Client: How does an antibody grip a mostly helical surface where an exposed tryptophan and leucines lie among acidic and basic side chains? My target is the chloroplast small ribosomal subunit protein uS15c, from Mesangiospermae.

Target: MQYFHPDNMSSAEKMKIELAKVREEFKMSESDCGSARVQVAQLTTKIKHLSSVLHKKDKHSRKGLIAMVQRRKKLLKYMRRTDWDSYCLSLSKLGLRDNPDYKF

Starting Fv: VH: EVQLVQSGAEVKKPGESLKISCKGSGYTSTYYFIGWVRQMPGKGLEWMGIISLEIGLPRYSPSFQGQVTISADKSITTAYLQWSSLKASDTAMYYCARYELYSPAGFEHWGQGTLVTVSS VL: DIVMTQTPLSSPVTLGQPASISCRSSQSVVNVYGRIRLYWLQQRPGQPPRLLIYEASNRYSGVPDRFSGSGAGTDFTLKISRVEAEDVGVYYCMQDLNSRVTFGGGTKVEIK

Modelled complex:
């Protein structure tokens, strides 16, 4: 018998649970597994985690962080152009700031 | 029950400033938008712009960009439409409407309207 | 901007007879999620607009079943199966794609 206890869970297991929570909050429908606002929310969760544990000498992890930030920026630009109300929701719920340069 | 209550009718002269309001009540969330619509006497509906109440971010129709200011105060669930210098051609009925982000129905609640008359 | 073109401009109708209002958009009103962002509004004399139909064909709560919407692509229709005295007013189609709303020019329905 094994019960998951927070103290016994790996960092990967904790991240998996958190990403599932974020997907549920941001999905557009029960079938939505990949909309732009879900992706931005999941990237923001991953960026926050990696930023909190990043050692300044770990070039591999820093390169991964930069890639996630750039991908989120592309998705935010896409949403501002194509789904402005989801863009506003994402800013509010994720604590992100509007960037007028995301215009099309 | 959701209600949008607009400020009262206004009679103004050209060149004067004006700020009209749209106050929402009966809400369970602040994640909604207020849009503004103009209807000149005997004419159809014209979209002016929209604002996120939660973050205060407006989006304007190209015809009204730079002509009016749309703002919000989420602490009192109120949106505003403002002119710095009224023209006689601003004489119209102004409606606000509420957009629910998670509802497919769009702008399902409308205010009663604010009549603005601008004449010398 | 998406131009919404309504016809006819005026529709005088005998009480109890049907009315049909056409709306054409200059481009697709389907959002990136596949939802049709097309609406019909009613404005009775002296009143604010009221939502009748959303997503082209869904009646809003409290709207009588004599109102129906149809259409796809860029061509949409509002039908009133039996016009009643309370249906007098102006009807607008509306799209709200990416929160850039535009209205049709309106169709006045009146009893002749």
């Amino acid at each position: 018998m094994q019960y998951f206890h927070p103290d016994n869970m790996s960092s990967a297991e904790k991240m998996k649970i958190e990403l599932a929570k974020v997907r549920e909050e941001f999905k557009m429908s029960e079938s939505d597994c990949g909309s732009a606002r879900v992706q931005v929310a999941q990237l923001t969760t991953k960026i926050k985690h990696l930023s909190s544990v990043l050692h300044k000498k770990d070039k591999h992890s820093r390169k991964g962080l930069i890639a996630m930030v750039q991908r989120r920026k592309k998705l935010l630009k896409y949403m501002r152009r194509t789904d402005w109300d989801s863009y506003c929701l994402s800013l509010s719920k994720l604590g992100l700031r509007d960037n007028p340069d995301y215009k099309f | 029950e959701v209600q949008l209550v607009q400020s009262g009718a206004e009679v103004k002269k050209p060149g004067e400033s004006l700020k009209i309001s749209c106050k929402g009540s009966g809400y369970t969330s602040t994640y909604y938008f207020i849009g503004w619509v103009r209807q000149m006497p005997g004419k159809g509906l014209e979209w002016m712009g929209i604002i996120s109440l939660e973050i205060g971010l407006p989006r304007y129709s190209p015809s009204f960009q730079g002509q009016v200011t749309i703002s919000a105060d989420k602490s009192i669930t109120t949106a505003y439409l403002q002119w710095s210098s009224l023209k006689a051609s601003d004489t119209a009925m102004y409606y606000c409407a509420r957009y629910e982000l998670y509802s497919p129905a769009g702008f399902e609640h409308w205010g009663q309207g604010t009549l603005v008359t601008v004449s010398s | 901007d998406i131009v919404m073109t309504q016809t006819p401009l005026s529709s005088p109708v005998t009480l109890g007879q049907p009315a049909s209002i056409s709306c054409r958009s200059s481009q697709s009103v389907v959002n990136v999620y596949g939802r049709i962002r097309l609406y019909w509004l009613q404005q009775r004399p002296g009143q604010p607009p009221r939502l009748l139909i959303y997503e082209a064909s869904n009646r809003y709560s409290g709207v009588p079943d004599r109102f129906s919407g149809s259409g796809a692509g860029t061509d949409f229709t509002l039908k009133i199966s039996r016009v009643e005295a309370e249906d007098v007013g102006v009807y607008y189609c509306m799209q709200d794609l990416n929160s850039r709303v535009t209205f049709g020019g309106g169709t006045k329905v009146e009893i002749k």

Consultant: It has to cover the greasy groups without burying charges that lack partners. All structures and binding effects here are computed, not measured. Numbering is sequential along each chain; H: and L: mark the antibody's heavy and light chains, and unprefixed residues belong to the target.

Client: What does H:Pro58→Phe do in CDR-H2?

Consultant: The proline only grazes Trp84. The mutation is predicted to be neutral, so the parent sequence stays; it changes only when a variant scores above it. Phenylalanine hardly reaches Trp84 either. Elsewhere, L:Arg37 gains a salt bridge to Asp85 while H:Ser52 leaves Cys88.

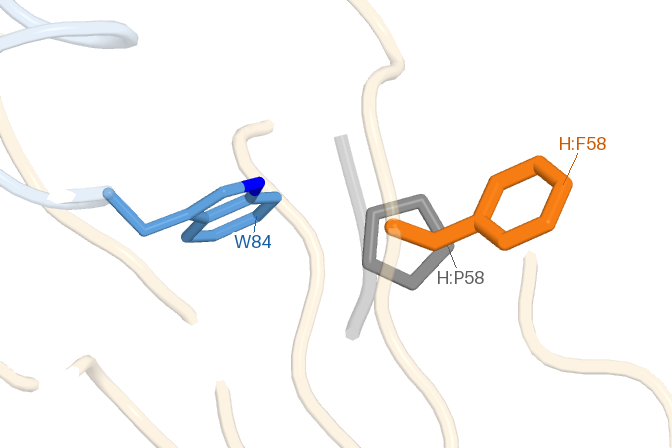
H:Pro58→Phe beside Trp84, with the old side chain gray, the new one orange and the target blue. Here and below, any dashes link polar atoms that lie close in one sampled model; some don't hold up in repeat predictions, and the text doesn't count them.

Client: And L:Ser99→Tyr in CDR-L3?

Consultant: This serine rests against Trp84. Tyrosine scores below the parent sequence and yields no reliable model of the complex. The ring may be too large for the space.

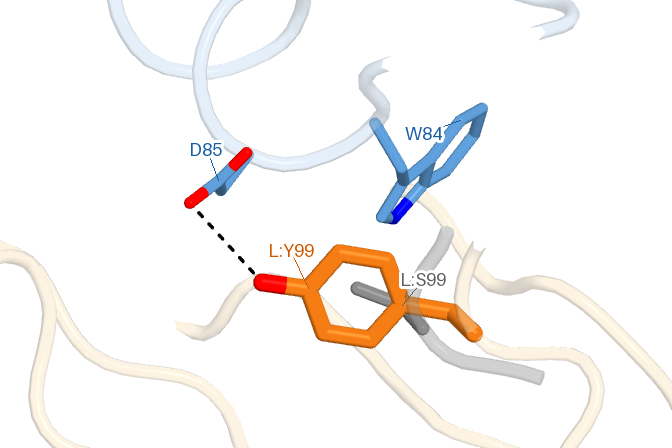
L:Ser99→Tyr near Trp84 and Asp85.

Client: How about H:Leu57→Ile?

Consultant: The CDR-H2 leucine touches Trp84 and Asp98. Its isomer is predicted to weaken binding, and the antibody's placement becomes uncertain. Branching closer to the backbone may spoil the fit despite similar hydrophobicity.

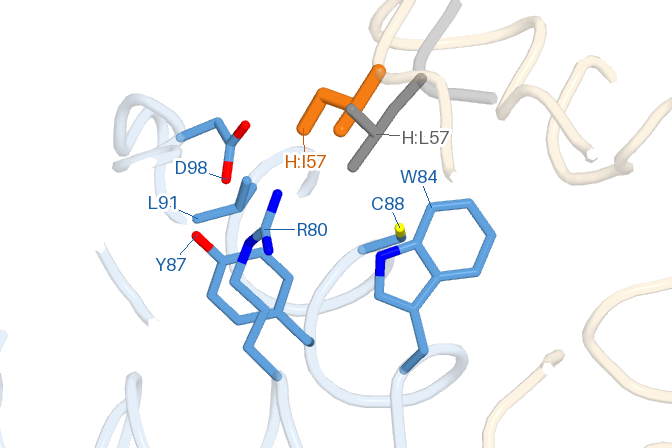
H:Leu57→Ile with Trp84, Tyr87, Cys88 and Asp98.

Client: What happens with H:Tyr31→Trp in CDR-H1?

Consultant: Tyrosine lies against Leu89 and Lys93. The modelled interaction is about as strong after this step. Tryptophan keeps Leu89 and exchanges Lys93 for Cys88 and Ser92, apparently an even trade.

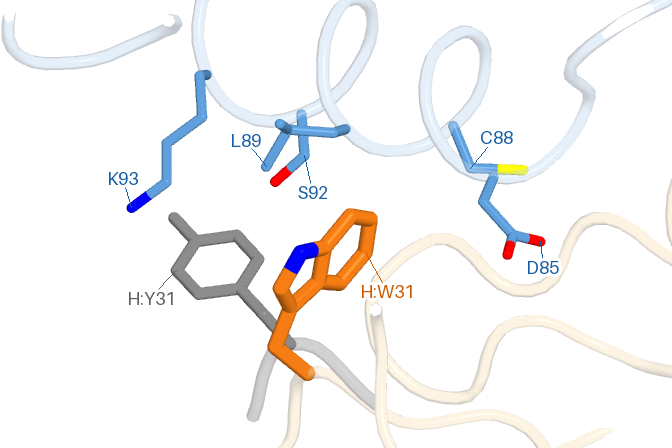
H:Tyr31→Trp alongside Cys88, Leu89, Ser92 and Lys93.

Client: What about L:Asn98→Val?

Consultant: This CDR-L3 asparagine hydrogen-bonds to the backbone of Arg81, Asp83 and Trp84, and touches Thr82. Valine is computed to be unfavorable, with no dependable structure to inspect. Its side chain cannot form hydrogen bonds, which probably leaves those backbone groups without a partner.

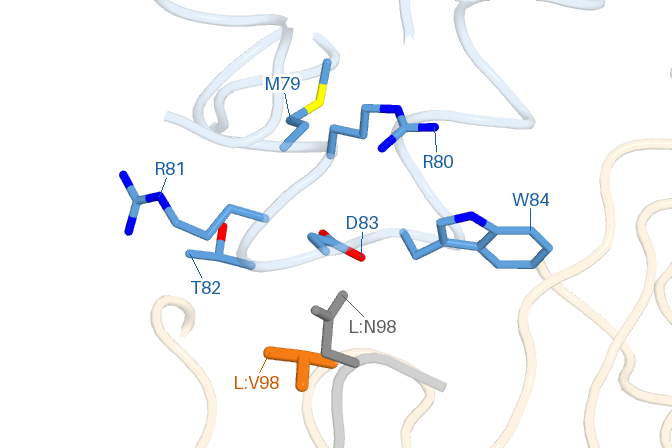
L:Asn98→Val beside the stretch from Met79 to Trp84.

Client: How does H:Ile50→Tyr fare?

Consultant: Isoleucine meets Trp84 from CDR-H2. The replacement is predicted to be deleterious. No trustworthy arrangement emerges, so crowding of the tryptophan by the bigger ring is only an inference.

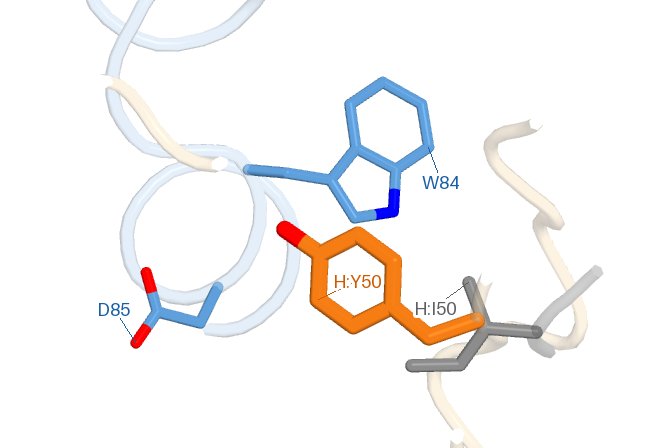
H:Ile50→Tyr near Trp84 and Asp85.

Client: And L:Ser99→Gly?

Consultant: That removes the serine side chain next to Trp84, and the modelled interaction gets weaker. The resulting contacts are uncertain, but glycine may lose packing or loosen the loop. Together with the tyrosine result, this suggests that a small side chain suits the position.

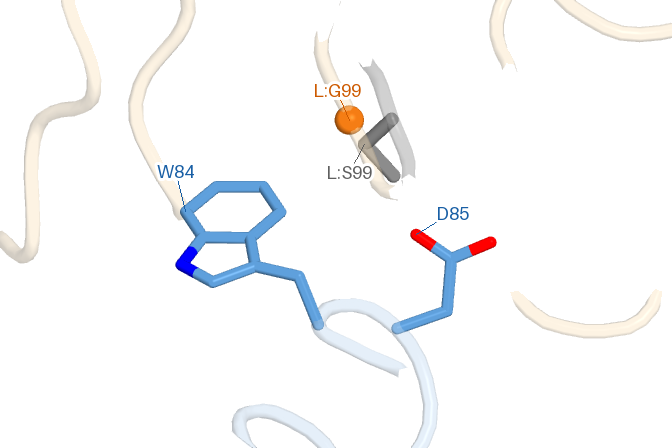
L:Ser99→Gly with Trp84 and Asp85.

Client: In CDR-H3, what does H:Tyr99→Thr change?

Consultant: Tyrosine leans on Asp85 and hydrogen-bonds to it. The step is predicted to be neutral. Threonine makes no lasting target contact, but H:Tyr102 picks up a hydrogen bond to Arg37, which may compensate.

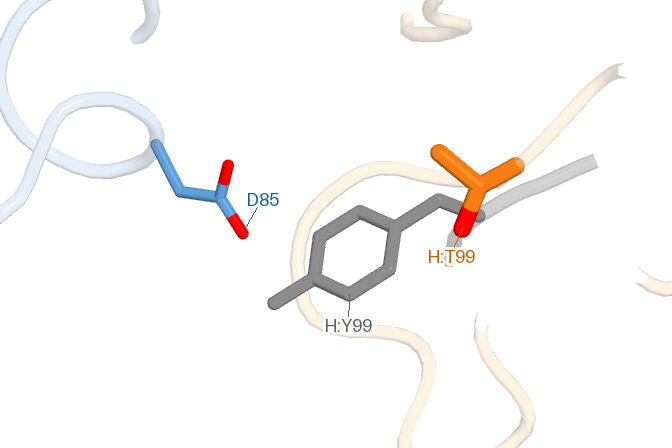
H:Tyr99→Thr beside Asp85.

Client: And H:Glu108→Asp in that loop?

Consultant: The glutamate has no consistent contact with the target, and the variant scores level with the parent sequence. Aspartate keeps the charge and also stays clear. H:Leu101 slips off Leu89 at no evident cost.

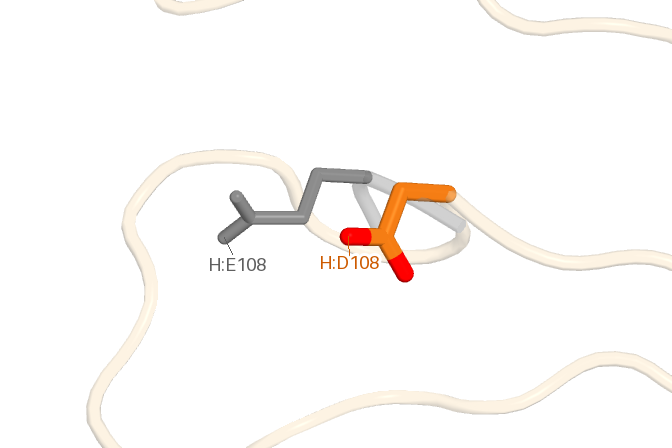
H:Glu108→Asp, with no target residue close enough to draw.

Client: What comes of H:Leu57→Trp?

Consultant: Replacing the leucine against Trp84 and Asp98 is computed to be unfavorable here too, and the complex cannot be modelled with confidence. Since both an isomer and a larger ring fall short, leucine's particular shape seems to matter.

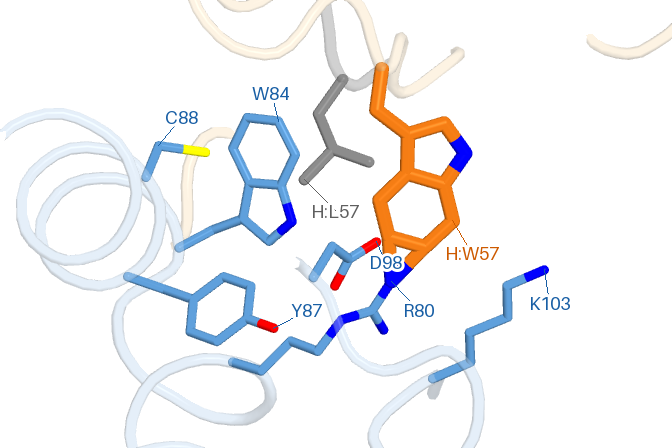
H:Leu57→Trp among Arg80, Trp84, Tyr87 and Asp98.

Client: What about H:Arg59→Val?

Consultant: This CDR-H2 arginine lies against Trp84 and hydrogen-bonds to the backbone of Arg80, though close to that residue's positive charge. Valine is predicted to weaken binding and leaves the docking unresolved. The lost reach and hydrogen bond probably outweigh any relief from repulsion.

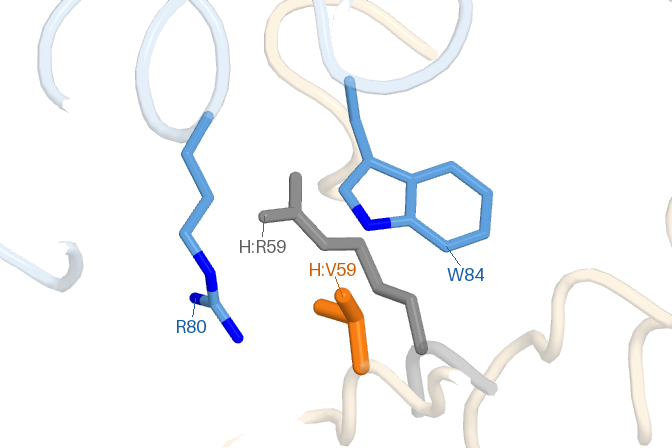
H:Arg59→Val with Arg80 and Trp84.

Client: How does H:Tyr31→Gln compare?

Consultant: The ring contacts Leu89 and Lys93, yet exchanging it leaves predicted binding about the same. Glutamine still touches Lys93 and hydrogen-bonds to Ser92, so a polar contact can apparently stand in for aromatic packing. The starting design remains the parent sequence.

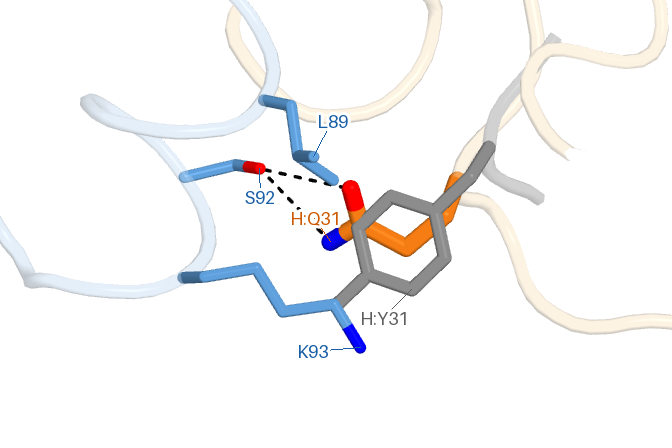
H:Tyr31→Gln near Leu89, Ser92 and Lys93.

Client: And H:Glu54→Asp in CDR-H2?

Consultant: Glutamate just brushes Ser92. Aspartate is predicted to be beneficial and enters the parent sequence. It sits against Ser92 and hydrogen-bonds to it, perhaps because the shorter chain positions the carboxylate better. H:Tyr102 also gains packing and a hydrogen bond with Lys93, while H:Ile50 loses contact with Trp84.

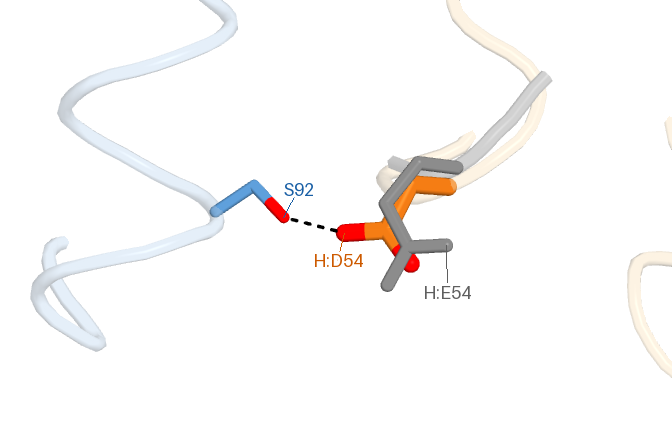
H:Glu54→Asp beside Ser92.

Client: What does H:Tyr102→Arg do?

Consultant: This CDR-H3 tyrosine now touches Leu89 and Lys93, hydrogen-bonding to the latter. Arginine scores about even with the parent sequence and is not kept. It hydrogen-bonds to the backbone of Glu25 but brings positive charge near Arg37 and Lys93, and these effects may cancel.

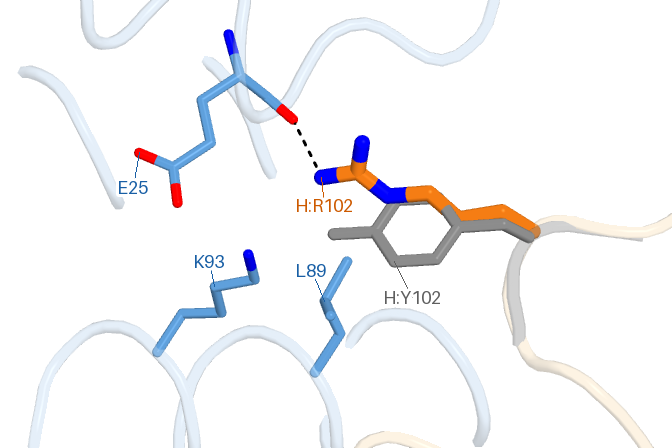
H:Tyr102→Arg with Glu25, Leu89 and Lys93.

Client: And H:Tyr102→Asp?

Consultant: The same contacts with Leu89 and Lys93 are at stake. The modelled interaction gets stronger, and the mutation is carried forward. Aspartate gives them up for a salt bridge with Arg37. An acid likely complements this basic neighborhood better than tyrosine or arginine does.

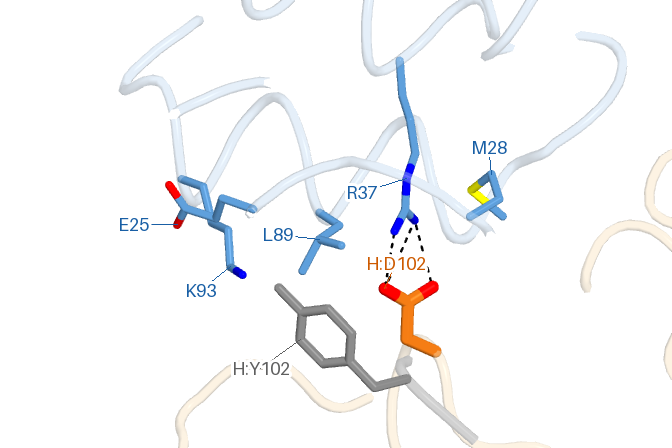
H:Tyr102→Asp with Arg37, Leu89 and Lys93.

Client: How about H:Ser52→Phe?

Consultant: The CDR-H2 serine sits against Cys88. Phenylalanine is computed to be favorable and joins the parent sequence. It contacts the same cysteine, plausibly covering that fairly nonpolar side chain more fully. L:Val32 now meets Thr82, while H:Tyr31 loses packing with Leu89 and Ser92, as does H:Asp54 with Ser92. The contacts alone do not settle the reason.

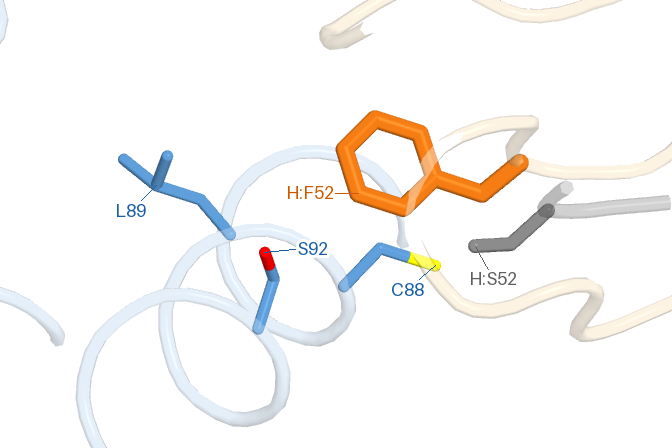
H:Ser52→Phe near Cys88, Leu89 and Ser92.

Client: What happens with L:Tyr33→His in CDR-L1?

Consultant: Tyrosine contacts Met28 and Asp83, with a hydrogen bond to the aspartate. Histidine is predicted to be neutral and is not adopted. It preserves those interactions, suggesting that either polar ring serves. H:Asp102 gains a backbone hydrogen bond with Asp85, but their negative charges also come close.

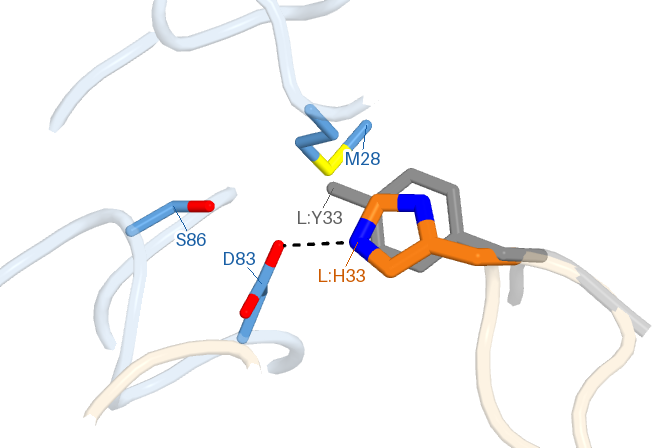
L:Tyr33→His beside Met28, Asp83 and Ser86.

Client: And H:Leu101→Val in CDR-H3?

Consultant: Leucine rests on Asp85 and Leu89. Predicted binding hardly changes, so leucine stays. The shorter valine only skims those residues and Arg37. In possible compensation, H:Tyr31 and H:Phe52 settle against Leu89, and H:Asp54 against Ser92.

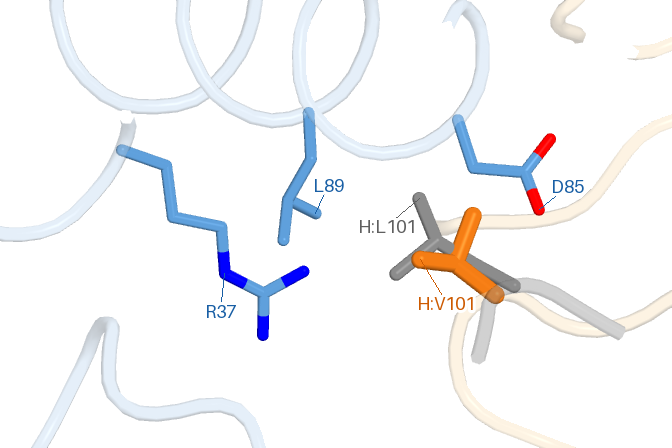
H:Leu101→Val with Arg37, Asp85 and Leu89.

Client: Which design ranks highest overall?

Consultant: The one carrying H:Ser52→Phe/H:Glu54→Asp/H:Tyr102→Asp. It scores far above the start, and its interface is predicted with moderate confidence.

Final Fv: VH: EVQLVQSGAEVKKPGESLKISCKGSGYTSTYYFIGWVRQMPGKGLEWMGIIFLDIGLPRYSPSFQGQVTISADKSITTAYLQWSSLKASDTAMYYCARYELDSPAGFEHWGQGTLVTVSS VL: DIVMTQTPLSSPVTLGQPASISCRSSQSVVNVYGRIRLYWLQQRPGQPPRLLIYEASNRYSGVPDRFSGSGAGTDFTLKISRVEAEDVGVYYCMQDLNSRVTFGGGTKVEIK

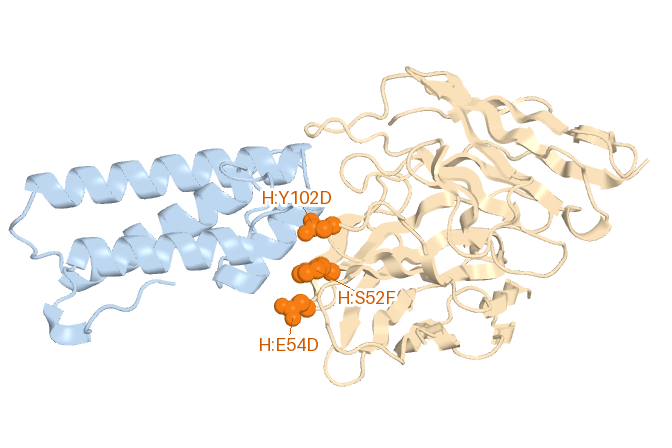
The whole final complex, with the target pale blue, the antibody pale orange and side chains that differ from the start as orange spheres.

Client: So what does this target want from a binder?

Consultant: The predictions favor a close fit around Trp84: leucine at H:57, a small serine at L:99, and H:Arg59 and L:Asn98 hydrogen-bonding to the nearby target backbone. H:Phe33 also lies against Trp84, Asp85 and Cys88, though no variant tests it. Around that core, they favor an aromatic ring at H:52 on Cys88, a short acid at H:54 for Ser92, and an acid at H:102 opposite Arg37.

There is more freedom at H:31, H:58, H:99, H:101 and H:108, where the substitutions tried are predicted to be neutral, and L:33 accepts tyrosine or histidine against Asp83. The predictions argue against bulky rings at H:50, H:57 or L:99, isoleucine at H:57, glycine at L:99, and trading the backbone-binding side chains at H:59 and L:98 for a short hydrophobic one.